Redesigning a minibinder against a PF14277 domain protein

The target is a bacterial PF14277 domain protein.

Target sequence: MTSESLKLYKLIILYFLSKTNQDITNAILSDFILEHGYTDYFSIQETLVALTEDNMIKAHQTHTTSYYTITDKGHETLNYFVSQLPSDTIQEIEAYLAKNRIQIVDDTSIRSDYTKISSTEYLARCTVVERGSTIVEVAINVPSEEDAIDACKRFKEKSEEIYSFLFRTMATD

Starting binder: RRYEELARSVIDLILRRNREGFLRHLRSYVRNHGSEEIRRAAAAVEADFSRASLERIFEALYRKFGDPEAFFVNMYRAFARRR

In silico complex, binder last:
Amino acid sequence: MTSESLKLYKLIILYFLSKTNQDITNAILSDFILEHGYTDYFSIQETLVALTEDNMIKAHQTHTTSYYTITDKGHETLNYFVSQLPSDTIQEIEAYLAKNRIQIVDDTSIRSDYTKISSTEYLARCTVVERGSTIVEVAINVPSEEDAIDACKRFKEKSEEIYSFLFRTMATD
Amino acid sequence: RRYEELARSVIDLILRRNREGFLRHLRSYVRNHGSEEIRRAAAAVEADFSRASLERIFEALYRKFGDPEAFFVNMYRAFARRR
């Protein structure tokens, strides 16, 4: 990979991340870059590692995905070089963000609630929705309102661990 | 043991559904950025598209990219949605 190409891919990722104050998943970045044919999957991953090692982005890994945010150093680097991004590329990034800003606001949503069934029976229902799709939904029957409240709270705290366990158990060999 | 099952699933996905897409991405990466180890492993994949050769190239790749679990989870998501 030429240094000019690597610089371009870094700027695309930095620009993308600079336009949101929320964590962005590896899948979202990969989908954008692959849809537009800027580079291949492995070069995207290498660029993310390079940005992380240079402290231009921070990576947060869960059992189910990688998340990224831009750092102050990343913003500074972007500001120095942003004029090197072609206007067509900026338009593609902004269009994708505008389309997915509505979807991204819905994309990682943790919802938990409970309903009373009887004096000794409550149903806690917990859902993770990503990009408008339900990734996991769990419902458990518990004997008290306090147990239901605790289940909802713990699901919000541990949702990624719970999804990872279910994914490994149910969706892989 | 956990990432070993993910690795198996990614390899199975590629063997069953994503051979052409995977090879396209691998060739592009190797042409522009491959180390000698990666180039040799990729040549082995070209010569024999199999579980064994995929295991070797993935071993070389995830060491470069750090966490094996993240590598395989991210790859599964990317390639499960593509052909």

All structures and effects on binding are computed predictions, not measurements.

1. The first mutant combines His25Leu and Tyr29Val in binder helix 2 with Phe71Asp in helix 5. In the template, initially the starting binder, His25 and Tyr29 lie against target Phe42 and hydrogen-bond nearby, while Phe71 grazes target Tyr41. The mutant scores far below the template, with no reliably predicted complex. Lost packing and hydrogen bonds are plausible causes.

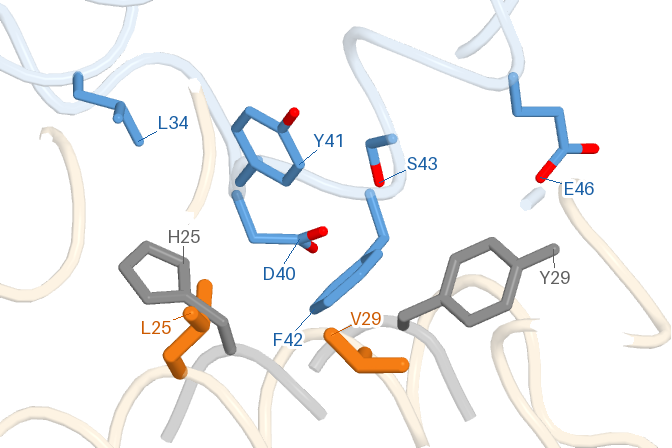
His25Leu and Tyr29Val near target Asp40, Tyr41 and Phe42, with old side chains gray, new ones orange and target residues blue. Only one of the repeated predictions is pictured each time, with dashes for its possible hydrogen bonds; the text counts only contacts that most of the models share.

2. Glu5Asn alters a helix 1 residue that brushes target Arg168 and Thr172, and Glu69Leu a helix 5 residue hydrogen-bonded to target His63. The pair falls far below the template and cannot be placed with confidence. Such sparse original contacts do little to explain the drop.

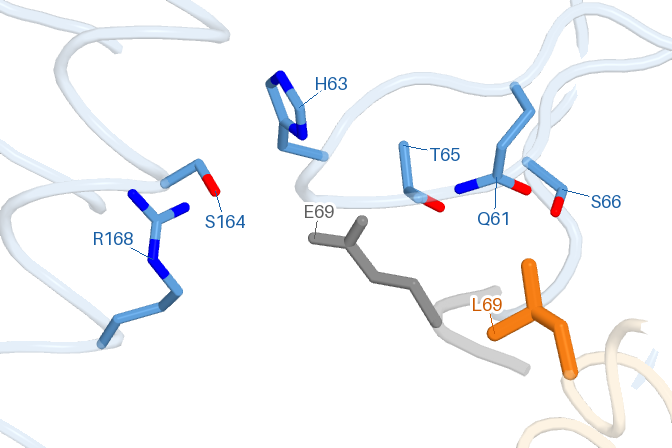
Glu69Leu overlaid on the template's pose, near target Gln61 and His63.

3. His33Ser replaces a loop residue touching target Met1 and Glu46; Phe65Leu replaces a helix 4 ring against target Phe42, Gln45, Glu46 and Val49. Scoring above the template, this mutant takes its place. Ser33 only skims target Met1, and Leu65 keeps all the ring's partners except Phe42. An aliphatic side chain apparently suffices, though either change could supply the gain.

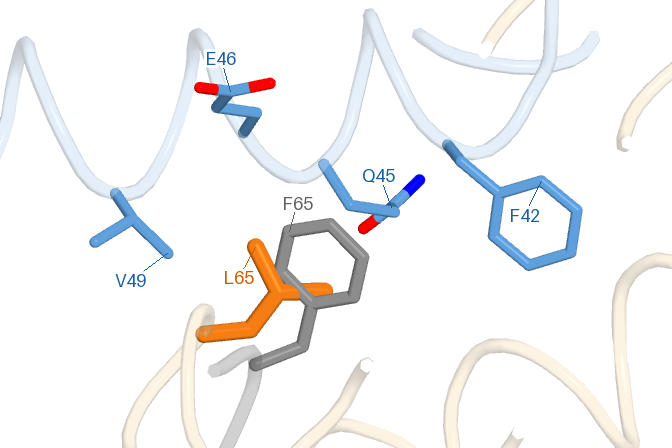
Phe65Leu beside target Phe42, Gln45, Glu46 and Val49.

4. Ala70Leu and Phe79Leu in helix 5 accompany Arg82Glu in the terminal loop. Ala70 lightly touches target Gln61 and Ser66, Phe79 rests on target Tyr41, and Arg82 forms a salt bridge with target Asp31. The result is far below the template. Leu70 gains packing around target His63, but positions 79 and 82 disengage and binder Asn74 loses its hydrogen bonds. Added bulk may shift the binder, and target Asp31 may repel the glutamate.

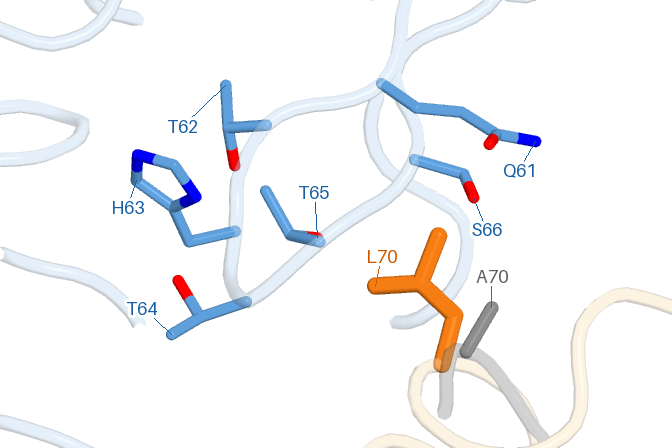
Ala70Leu near target Gln61, His63 and Thr64, with the old binder overlaid on the new pose.

5. Leu65Val shortens the side chain against target Gln45, Glu46 and Val49. With it, Asn74Phe and Arg77Met replace helix 5 residues that hydrogen-bond to target Ser66 and the Thr64 backbone, respectively. This mutant scores far below the template and has no dependable pose. One suspect is phenylalanine, whose ring cannot reproduce asparagine's hydrogen bonds.

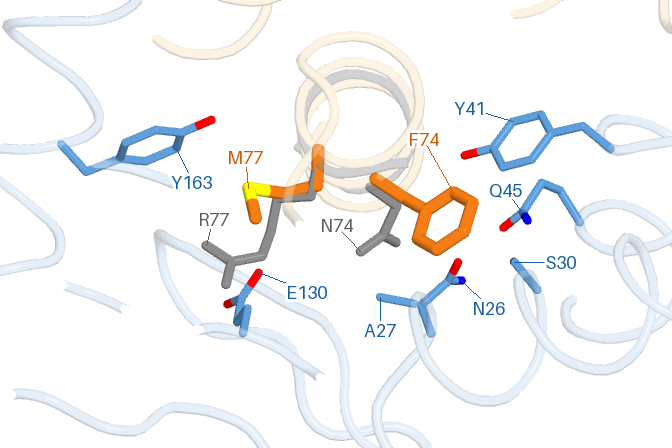
Asn74Phe and Arg77Met overlaid on the template's pose, near target Asn26, Ala27 and Tyr41.

6. Leu61Ala, Leu65Asp and Phe79Leu alter hydrophobic residues in helices 4 and 5 that cover target Phe42, the Gln45–Val49 patch and Tyr41, respectively. Together they land far below the template. No convincing complex emerges, probably because nonpolar cover shrinks while a carboxylate arrives beside target Glu46.

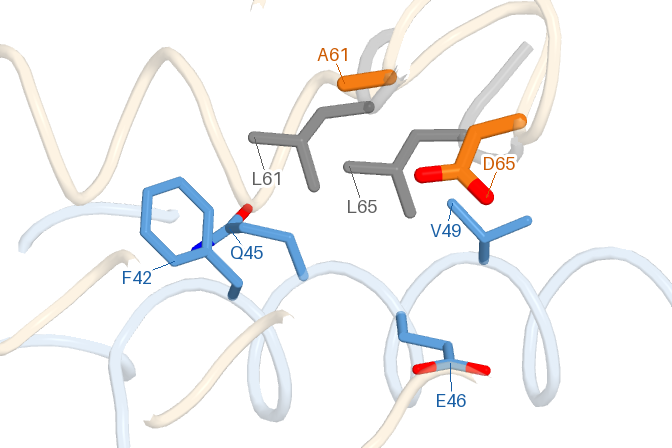
Leu65Asp and Leu61Ala overlaid on the template's pose, near target Phe42 and Glu46.

7. Arg2Tyr changes a loop residue just reaching target His63, and Lys64Asn changes the helix 4 lysine paired with target Glu46. The mutant ranks far below the template, its placement uncertain. Losing the salt bridge may matter, but the two effects cannot be separated.

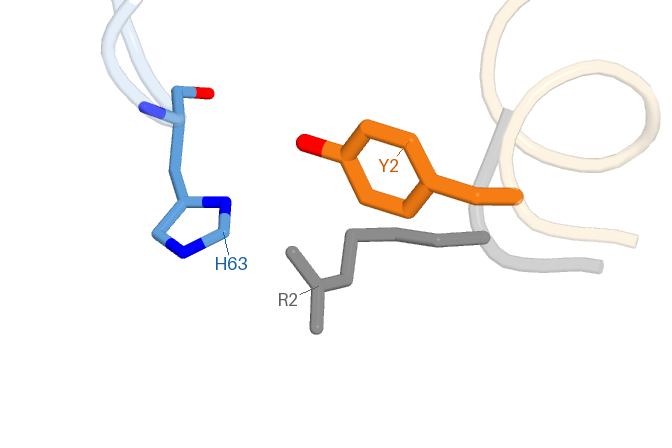
Arg2Tyr overlaid on the template's pose, beside target His63.

8. Val73Ala trims a helix 5 residue lying against target His63 and Thr64, while Arg82Tyr replaces the salt bridge partner of target Asp31. The mutant scores above the template and is carried forward. Ala73 now only brushes those neighbours, and Tyr82 hydrogen-bonds to the aspartate. Less bulk may ease the fit, and a positive charge at binder position 82 seems unnecessary.

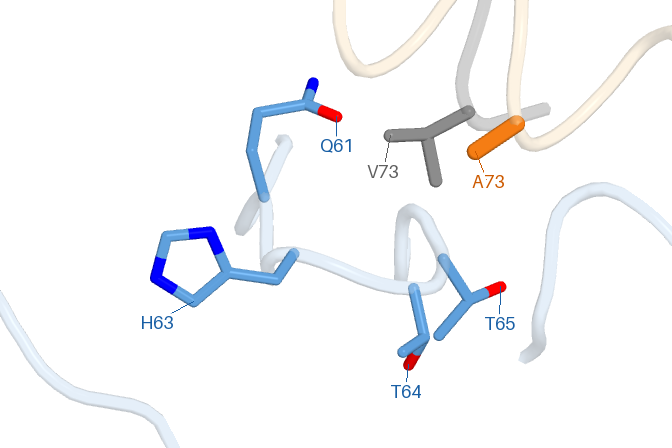
Val73Ala facing target His63 and Thr64.

9. Leu65Thr and Tyr82Lys replace the leucine now touching target Phe42, Gln45 and Glu46 and the tyrosine bonded to target Asp31. This combination comes in below the template. Thr65 packs only against target Val49, and Lys82 finds no steady partner. Threonine is probably too short and polar to substitute for leucine.

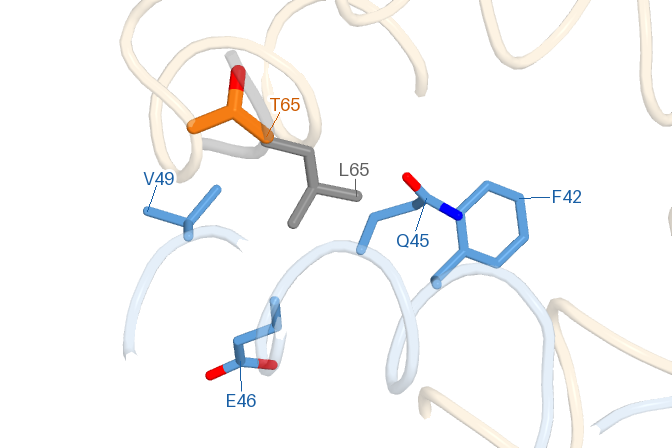
Leu65Thr near target Phe42, Glu46 and Val49.

10. His25Ser and Asn32Arg in helix 2 join Tyr82Ala. His25 contacts target Leu34, Asp40, Tyr41 and Phe42; Asn32 shares a backbone hydrogen bond with target Met1; Tyr82 bonds to target Asp31. The mutant drops far below the template. Arg32 gains a salt bridge to target Asp40, but Ser25 retains only target Phe42 and Ala82 loses contact. These losses seem to outweigh the new charge pair.

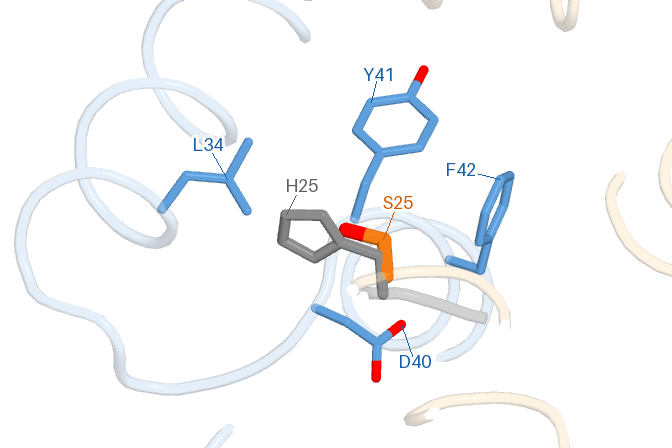
His25Ser beside target Leu34, Asp40, Tyr41 and Phe42.

11. Leu26Gly in helix 2 removes a side chain grazing target Phe42, and Ala70Gln enlarges one close to target Gln61 and Ser66. Scoring far below the template, the mutant yields no trustworthy pose. Glycine may destabilize the helix, and glutamine, like leucine earlier, may crowd binder position 70.

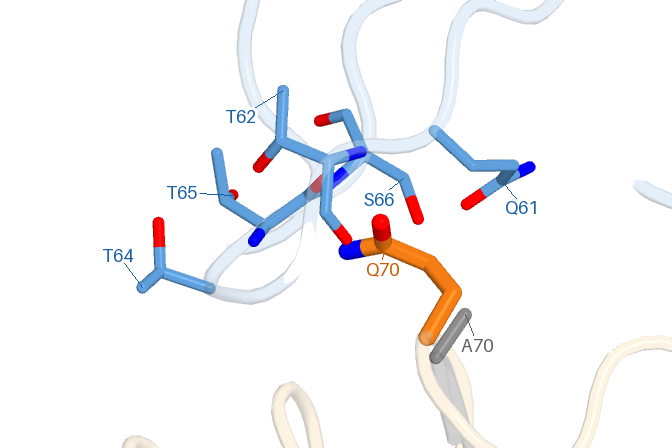
Ala70Gln overlaid on the template's pose, near target Gln61 and Ser66.

12. Asn32Ser alters the backbone partner of target Met1, and Ala78Leu enlarges a helix 5 residue resting on target Tyr41. The pair scores below the template. Both contacts survive, but binder His25 stops packing against target Tyr41, and binder Asn74 loses its bond to target Ser66. Leucine may be nudging nearby residues out of place.

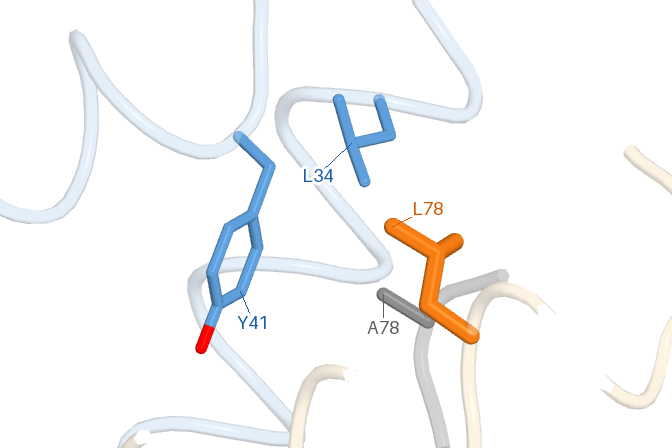
Ala78Leu near target Leu34 and Tyr41.

13. Lys64Leu replaces the lysine paired with target Glu46, and Asn74Leu the asparagine that touches target Asn26 and bonds to target Ser66. The outcome lies far below the template, without a credible complex. Leucine side chains can make neither polar interaction, which probably explains the decline.

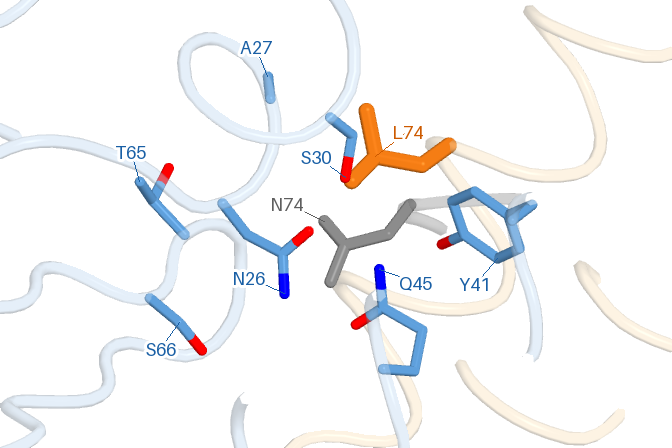
Asn74Leu near target Asn26, Tyr41 and Ser66.

14. Ile14Val, at a helix 1 position without steady target contact, accompanies Arg77Glu and Ala78Asn. Arg77 bonds to the backbone of target Thr64, and Ala78 touches target Tyr41. This mutant rises above the template and replaces it. Glu77 hydrogen-bonds to target Thr65, Asn78 bonds to target Asn26 while keeping the tyrosine contact, and both meet target Ala27. The new polar pairings probably help, although no change is tested alone.

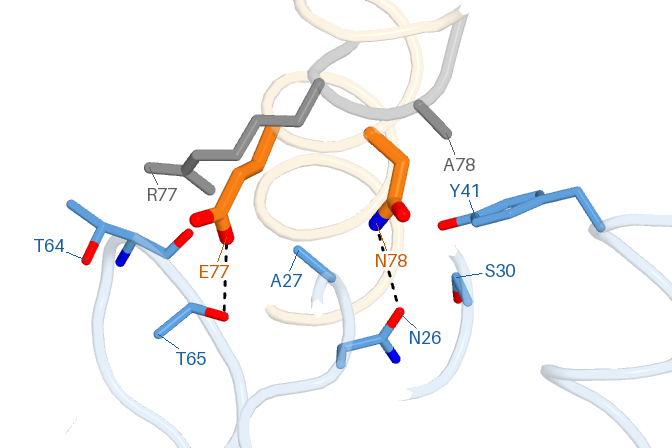
Arg77Glu and Ala78Asn near target Asn26, Ala27, Tyr41 and Thr65.

15. Tyr29Trp enlarges a ring that lies on target Phe42 and Ser43 and hydrogen-bonds to target Glu46, while Asn74Ser shortens the partner of target Ser66. The mutant scores far below the template, and its position is unresolved. Tryptophan lacks the hydroxyl, and serine may be too short to preserve asparagine's bonds.

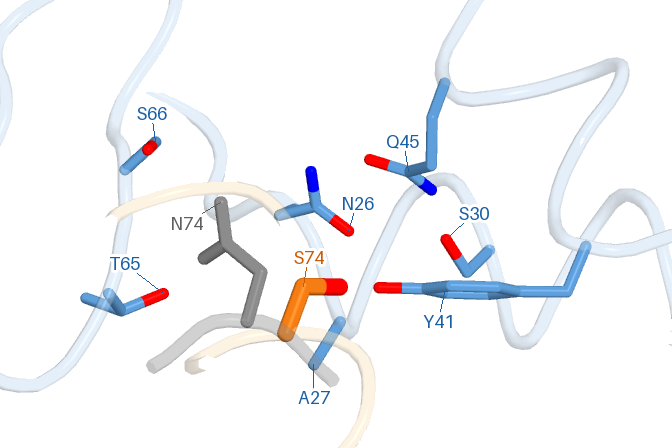
Asn74Ser overlaid on the template's pose, near target Asn26 and Ser66.

16. Arg1Gly at the amino terminus, Ser9Arg in helix 1 and Glu69Ile in helix 5 replace residues with no steady target contact. The mutant ranks above the template and is retained. Gly1 stays free, Arg9 lies against target Ile149 and forms a salt bridge with target Asp150, and Ile69 meets target His63. Either new attachment may help. Since isoleucine is tolerated, hydrophobicity at binder position 69 seems insufficient to explain mutant 2.

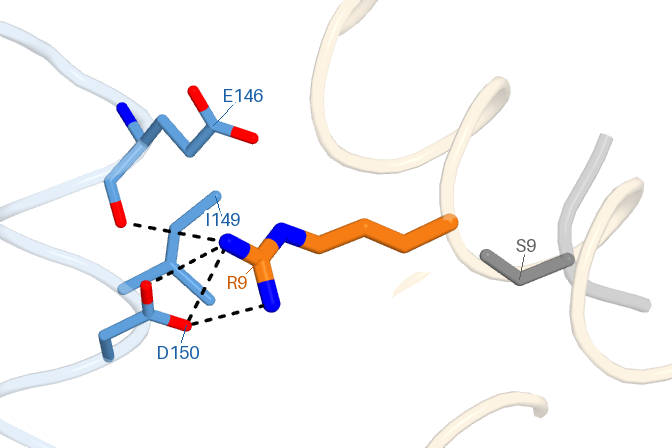
Ser9Arg near target Glu146, Ile149 and Asp150.

Mutant 16 is the best design and scores far above the starting binder. It combines its own changes with those of mutants 3, 8 and 14.

Final binder: GRYEELARRVIDLVLRRNREGFLRHLRSYVRNSGSEEIRRAAAAVEADFSRASLERIFEALYRKLGDPIAFFANMYENFARYR

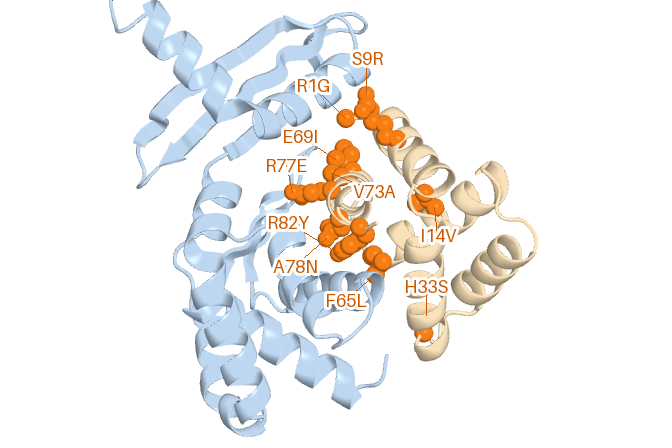
The final complex, with the target pale blue, the binder pale orange and side chains that differ from the start as orange spheres.

The predictions favor a binder that surrounds target Tyr41 and Phe42 with rings and hydrophobic side chains, here Phe22, His25, Tyr29, Leu61, Leu65 and Phe79. Around this core they favor polar partners of the right length: binder Asn74 for target Ser66, Glu77 for target Thr65 and Asn78 for target Asn26. Binder Arg9 and Arg81 complement target Asp150 and Asp31. Facing the target loop around His63, the preferred design has isoleucine at position 69 and small alanines at 70 and 73.

Because the changes come in groups, individual cautions remain inferences. The predictions argue against shrinking binder His25 or replacing Tyr29, Lys64 or Asn74. They also disfavor short or polar side chains at binder position 65, bulk at 70, leucine at 78 or 79, and glycine within helix 2.